# Fitting a minibinder to a Lactobacillus hydrolase

An exposed strand edge beside oily helices poses a double chemical problem. Its backbone needs hydrogen-bond partners in precise positions, while the neighboring side chains need to be shielded from water without being crowded. Here the site belongs to an alpha beta hydrolase superfamily enzyme from Lactobacillus hamsteri, possibly a single domain of it, and the binder has 69 residues.

Target sequence: MATRYANNIKNRHLKGIFFLGAYADEKGNLSNKNISALSIVASRDGVLNWDKYKANKKYLPADTKFEIIKGGNHGGFGSYGPQKGDRTATISNRMQQNMIAKRLIAWLNSIN

Starting binder: MALAYAYPPPVDDDDDDEDEEELERALRGEGGASLRAEASPSQRRILRFAFKRFKYGPQAFIVERPSSQ

Modelled complex:
């Protein structure tokens, strides 16, 4: 798990971690690390465990950016066919990818 | 080391040209903003890696600063 690795490493060059349709867990608790975090999820993601997503925000630094792609779904992160339990997106995969790129670029600029 | 990257581990299928075209489509915009001028070379590399991994579902990604900043 990337969060557990980041938690256990004393790497002075580690600047950030970002999540696409995912979340941290207790064993990967980063809340006390000097690291920037970005979380991107899709508002129509029917596969994500939303209760865990909300509950596990506390395992990330207080200044973590939590972004929600309005209209995107779980499948739009991977550009692959429908996933069982997913909701229908109201934007195209290309639009979702563009919105993800915009947010990631802005965040990357902020941690330089 | 490489264990800190996304899961599942990268599939080595060497489709880098397709990854570049996927990145270009995301940066070009479609009813959204064009991002071509906004992404630095290092940001393009990060975006390309992230879009390649989208094929495999939800992921977490580690960002390390280059030696000079």
């Amino acid at each position: 798990m990337a969060t557990r690795y980041a938690n256990n490493i004393k790497n002075r060059h580690l600047k950030g971690i970002f999540f696409l349709g995912a979340y941290a867990d207790e064993k990967g608790n980063l809340s006390n690390k000097n690291i920037s975090a970005l979380s991107i999820v899709a508002s129509r993601d029917g596969v994500l465990n939303w209760d865990k997503y909300k509950a596990n925000k506390k395992y990330l630094p207080a200044d973590t950016k939590f972004e929600i792609i309005k209209g995107g779904n779980h499948g739009g992160f991977g550009s692959y066919g429908p996933q069982k339990g997913d909701r229908t997106a109201t934007i195209s995969n290309r639009m979702q990818q563009n919105m993800i790129a915009k947010r990631l670029i802005a965040w990357l600029n902020s941690i330089n | 080391m490489a264990l800190a990257y996304a899961y599942p581990p990268p599939v080595d299928d060497d489709d880098d040209d397709e990854d570049e075209e996927e990145l270009e489509r995301a940066l070009r915009g479609e009813g959204g903003a064009s991002l071509r001028a906004e992404a630095s070379p290092s940001q393009r590399r990060i975006l390309r890696f992230a879009f390649k991994r989208f094929k495999y579902g939800p992921q977490a990604f580690i960002v390390e600063r280059p030696s000079s900043q």

All structures and binding outcomes here are computed, not measured.

In the starting model, the binder's second strand pairs with the target backbone from His13 to Leu20. Its second helix covers the target's Phe18, Leu20 and the helical face from Gln97 to Leu108, while its first helix lies by the target's Arg94. Every replacement is made in the binder, and each variant is compared with the working design, the best so far.

## Isoleucine in place of Arg65

This replacement in the second strand leaves predicted binding unchanged. Arginine sits against the target's Lys15, a like charge, and makes a backbone hydrogen bond to the target's His13. Isoleucine keeps the packing and removes the repulsion but loses the bond, so the effects may cancel. Arg65 stays.

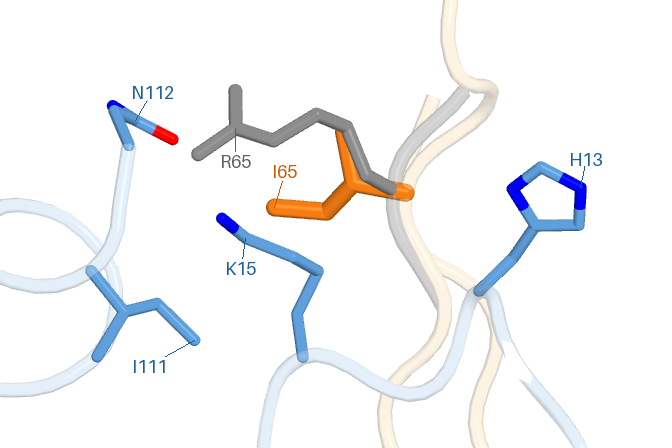
Isoleucine in place of Arg65 near the target's His13 and Lys15, with the old side chain gray, the new one orange and target residues blue. Dashes in these pictures mark polar contacts in a single prediction; the discussion ignores those that don't recur across predictions.

## Aspartate in place of Ala50, leucine in place of Phe54 and Phe61

Predicted affinity is lower, and the variant is dropped. The original residues cover a hydrophobic patch that includes the target's Phe18 and Leu20, but the variant cannot be placed reliably. Burying aspartate's charge against Phe18 is a plausible cause, though it is not tested alone.

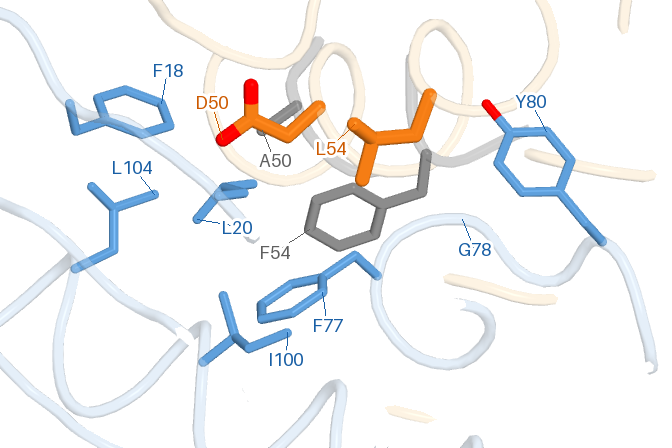
Leucine in place of Phe54 and aspartate in place of Ala50, with the target's Phe18, Leu20 and Phe77.

## Tryptophan in place of Arg25

In the first helix, this swap makes no real difference to predicted binding. Both side chains lie against the target's Arg94. Tryptophan removes a like-charge pairing, but the binder's Glu22 loses a hydrogen bond to the target's Gln97. The working design stands.

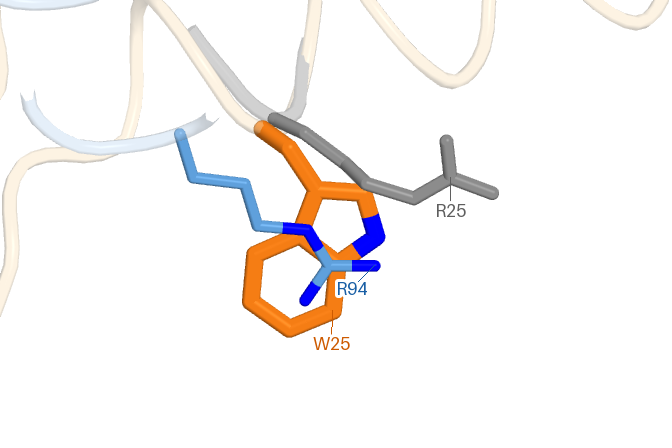
Tryptophan in place of Arg25 beside the target's Arg94.

## Arginine in place of Phe54, glutamate in place of Pro58, leucine in place of Phe61

Predicted binding holds level, so none is kept. Arginine's long chain still covers the target's Leu20 and Phe77, and it hydrogen-bonds to the backbone of Gly76 and Phe77, perhaps offsetting losses nearby. Glu58 gives up proline's contacts with the target's Gly21 and His74. Leu61 keeps the strand pairing but no longer reaches the target's Leu20.

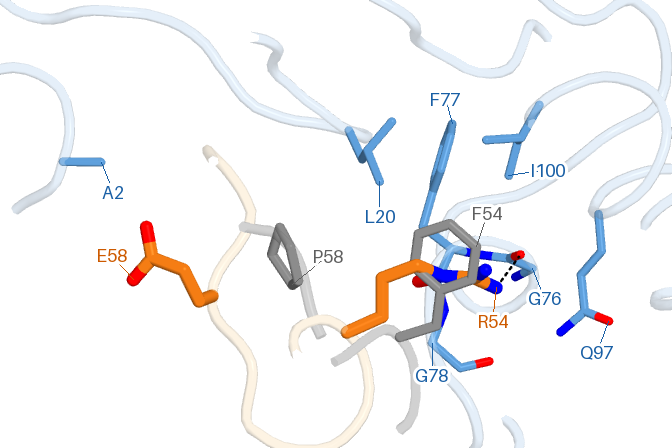
Arginine in place of Phe54 and glutamate in place of Pro58, with the target's Leu20, Gly76 and Phe77.

## Leucine in place of Ala2 and Phe54

Predicted binding is improved, and this becomes the working design. In the first strand, Leu2 reaches the target's Ile111, where alanine had no lasting contact. In the second helix, Leu54 still covers the target's Leu20 and Phe77 but leaves Gly78 and Ile100, and the binder's Phe51 takes over Ile100. Either replacement could account for the gain.

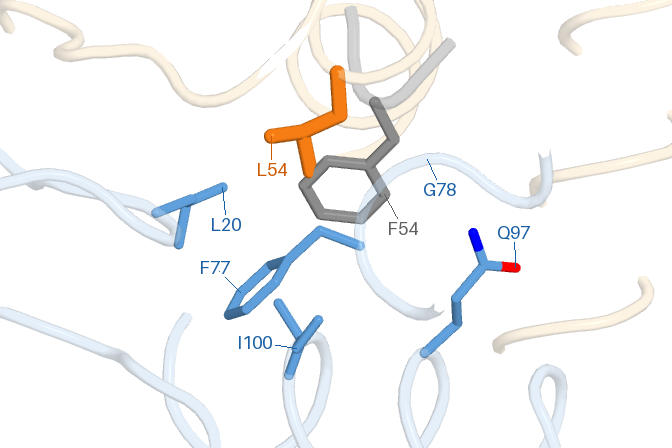
Leucine in place of Phe54, with the target's Leu20, Phe77 and Ile100.

## Tryptophan in place of Tyr7, valine in place of Phe61

This pair reduces predicted binding and is set aside. The loop residue Tyr7 packs against the target's first helix and hydrogen-bonds to its Asn8. Tryptophan loses that bond and shifts toward the target's Met1 and Ala2. Val61 keeps the strand pairing but falls short of the target's Leu20.

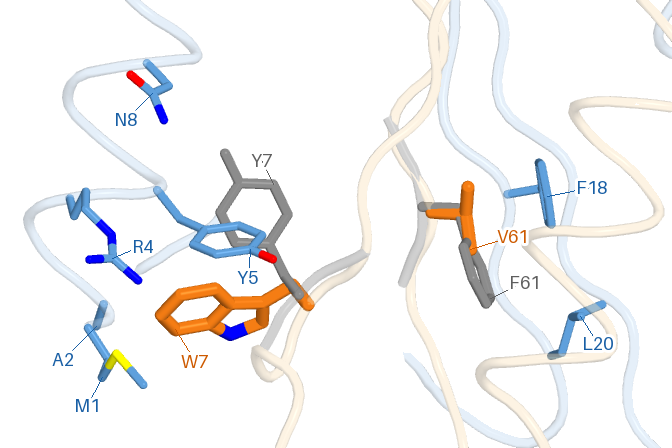
Tryptophan in place of Tyr7 and valine in place of Phe61, with the target's Tyr5, Asn8, Phe18 and Leu20.

## Tryptophan in place of Tyr7 and Phe61

Predicted affinity is lower, and both original residues stay. Trp61 preserves phenylalanine's contacts with the target's Phe18 and Leu20, while Trp7 again loses the bond to the target's Asn8. Suspicion falls on the shared Trp7, although neither variant isolates it.

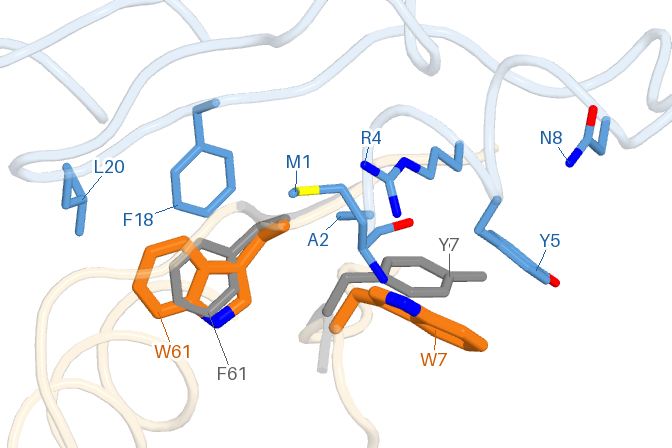
Tryptophan in place of Phe61 and Tyr7, with the target's Tyr5, Asn8, Phe18 and Leu20.

## Alanine in place of Gly29, Leu54 and Val63

Predicted binding is greatly reduced, with no dependable docked structure, and the variant is discarded. Gly29 only grazes the target's Asn98, but Leu54 covers the target's Leu20 and Phe77, and Val63 rests on its Phe18, Trp107 and Leu108. Shortening both probably leaves hydrophobic gaps.

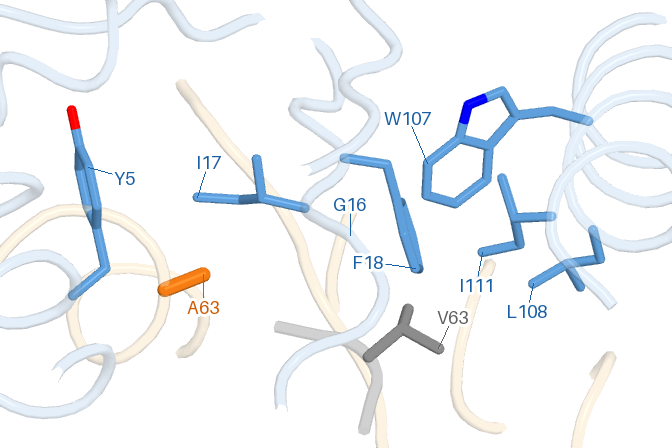
Alanine in place of Val63, laid onto the earlier design's pose, with the target's Phe18, Trp107 and Leu108.

## Arginine in place of Glu38, glutamate in place of Leu54

Predicted affinity is far lower, so neither is kept, and the binder's position becomes uncertain. Glu38 merely brushes the target's Ile105, making position 54 the likelier cause. Unlike arginine, glutamate has little hydrocarbon to lay over the target's Leu20 and Phe77, and it cannot donate hydrogen bonds to nearby backbone oxygens.

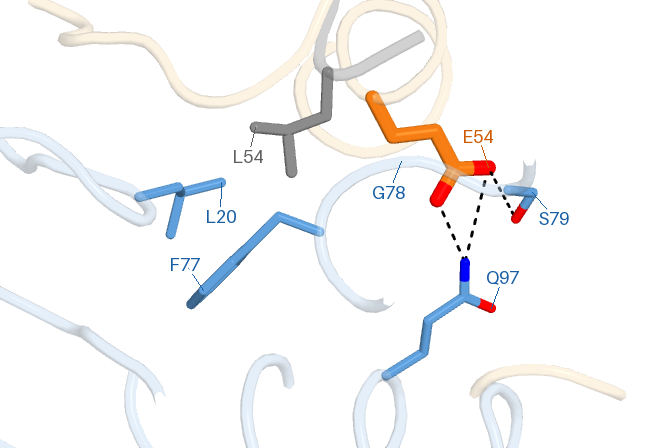
Glutamate in place of Leu54, with the target's Leu20 and Phe77.

## Serine in place of Met1

At the binder's N-terminus, this replacement improves predicted binding and is carried forward. Neither residue contacts the target steadily, so the effect seems indirect. Elsewhere, the binder's Glu30 gains a hydrogen bond to the target's Ser92, and the backbones of Leu54 and Gly57 bond to the target's Tyr80.

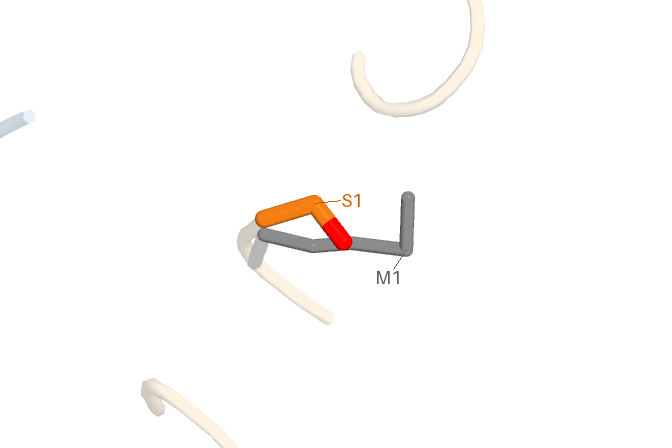
Serine in place of Met1, with no target residue close enough to draw.

## Threonine in place of Arg25, asparagine in place of Ser67

Predicted binding is unchanged, as is the working design. Near the C-terminus, Asn67 turns serine's glancing contact with the target's His13 into packing and a hydrogen bond. Thr25 stays against the target's Arg94, and relieving the like-charge pairing again brings no evident benefit, perhaps because water already screens it.

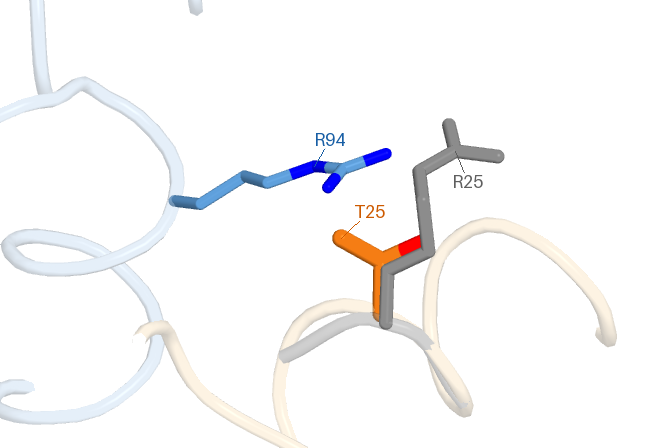
Threonine in place of Arg25 beside the target's Arg94.

## Isoleucine in place of Gln43, leucine in place of Ile62, serine in place of Pro66

Predicted affinity is higher, and all three enter the working design. In the second helix, Ile43 trades glutamine's hydrogen bond to the target's Asn109 for broader packing across Ile105, Leu108 and Asn109. In the second strand, Leu62 adds the target's Ala6 to existing contacts with Tyr5, Leu14 and Ile17. Position 66 has no steady contact before or after. Fuller hydrophobic coverage may explain the gain, but the credit cannot be divided.

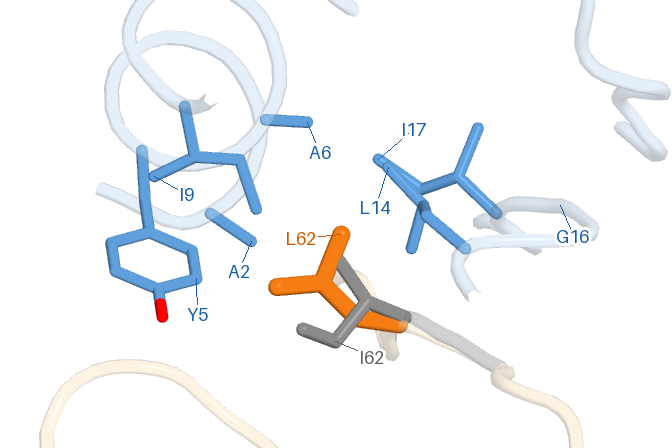
Leucine in place of Ile62, with the target's Tyr5, Ala6, Leu14 and Ile17.

## Valine in place of Ala39

In the loop before the second helix, this change reduces predicted binding, so alanine stays. Both residues touch the target's Ile105, but with valine present the binder's Ile43 no longer does. The branched side chain may crowd out its neighbor.

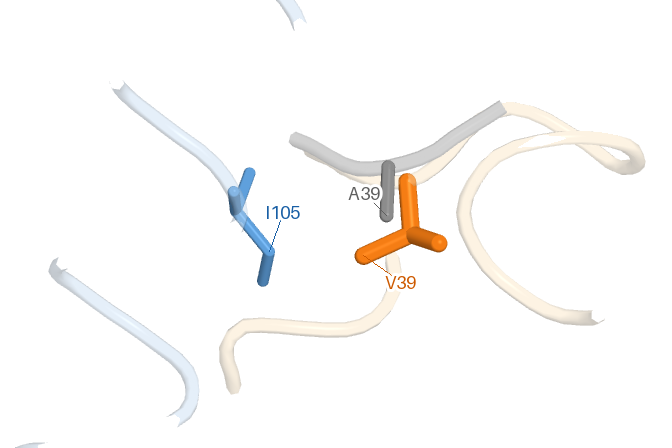
Valine in place of Ala39 beside the target's Ile105.

## Arginine in place of Lys52 and Lys55, isoleucine in place of Gln59

Predicted binding is sharply reduced, and the variant is dropped. The local contacts do not explain why: position 52 still lacks a steady partner, 55 still skims the target's Gly78 and Tyr80, and 59 keeps its backbone bond to the target's Leu20. Farther off, the binder's Glu30 and Ile43 lose packing on the target's Met95 and Ile105, respectively.

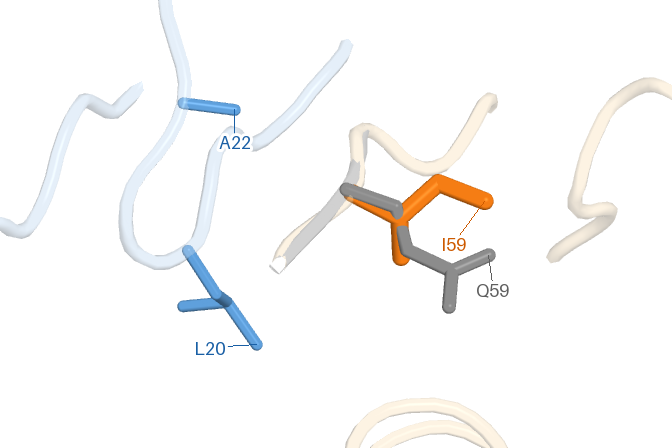
Isoleucine in place of Gln59, with the target's Leu20 and Ala22.

## Arginine in place of Lys55

On its own, this replacement lowers predicted affinity, though less than the previous trio, and lysine stays. Both side chains only skim the target's Gly78 and Tyr80. The binder's Leu27 and Glu30 lose hydrogen bonds to the target's Asn98 and Ser92, which suggests a subtle shift in fit.

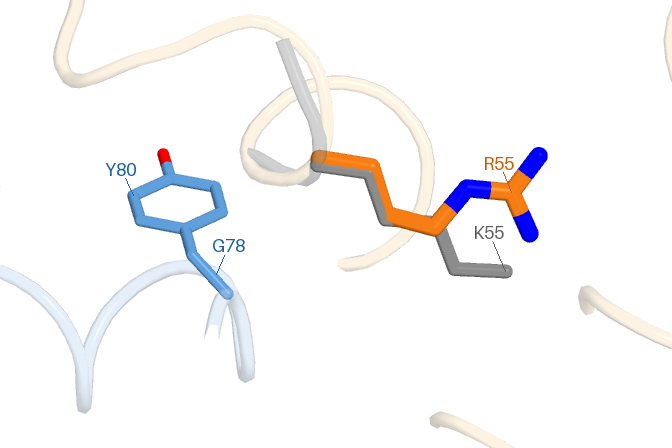
Arginine in place of Lys55, with the target's Gly78 and Tyr80.

## Proline in place of Ala6

Predicted affinity is much lower, and alanine is retained. Neither residue holds a contact with the target, but the binder's neighboring Tyr5 loses its packing on the target's Tyr5, and the bonds to the target's Asn98 and Ser92 vanish. Proline's constrained backbone may distort this loop.

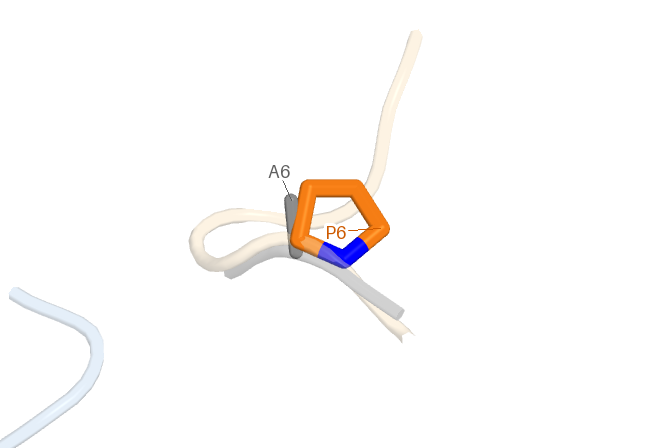
Proline in place of Ala6, with no target residue close enough to draw.

## Leucine in place of Tyr7, aspartate in place of Gly31, arginine in place of Lys55

Together these reduce predicted binding, and none is adopted. Tyr7 by now covers the target's Met1, Ala2 and Tyr5, of which leucine keeps only Tyr5. Asp31 adds a hydrogen bond to the target's Asn98, where glycine had no steady contact. Arg55 comes with the same losses as before, so the other two cannot be judged separately.

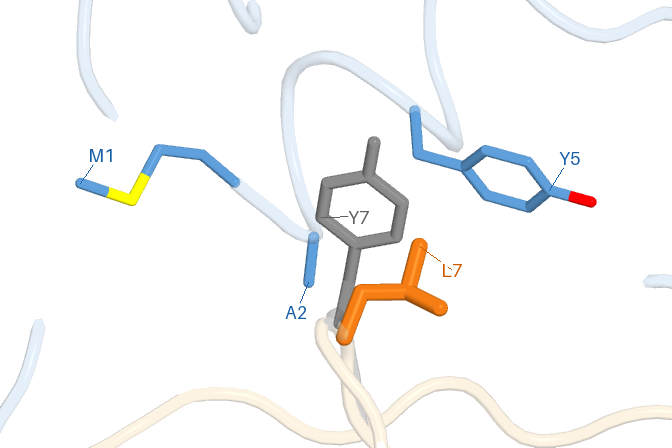
Leucine in place of Tyr7, with the target's Met1, Ala2 and Tyr5.

## The resulting design

The best design carries Ser1, Leu2, Ile43, Leu54, Leu62 and Ser66. Its predicted binding is greatly improved over the start, and its interface is modelled with confidence.

Final binder: SLLAYAYPPPVDDDDDDEDEEELERALRGEGGASLRAEASPSIRRILRFAFKRLKYGPQAFLVERSSSQ

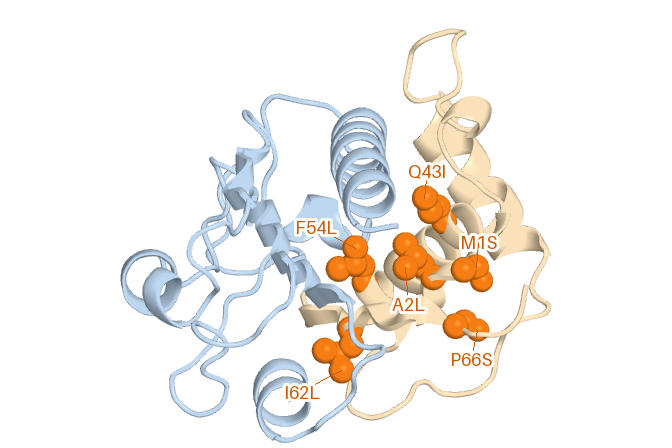
The whole final complex, with the target pale blue, the binder pale orange and the side chains that differ from the start as orange spheres.

## What this target wants

The predictions favor a binder strand, at positions 59 to 65, paired with the target's exposed edge. Leu62 packs on one side, while Phe61 and Val63 cover the target's Phe18 on the other. Alongside, they favor a hydrophobic helix face of Ile43, Ile46, Leu47, Ala50, Phe51 and Leu54, flanked by Leu2, Leu35 and a small residue at 39. Position 54 appears to need enough hydrocarbon to cover the target's Leu20 and Phe77.

At the rim, the modelled interface keeps Tyr7 and hydrogen bonds to the target's Ser92 and Asn98, while position 25 tolerates varied side chains. The predictions argue against valine at 39, arginine at 55 and proline at 6. Less certainly, since they were tried only in combination, they disfavor acids at 50 or 54, alanine at 54 or 63, and replacing Tyr7.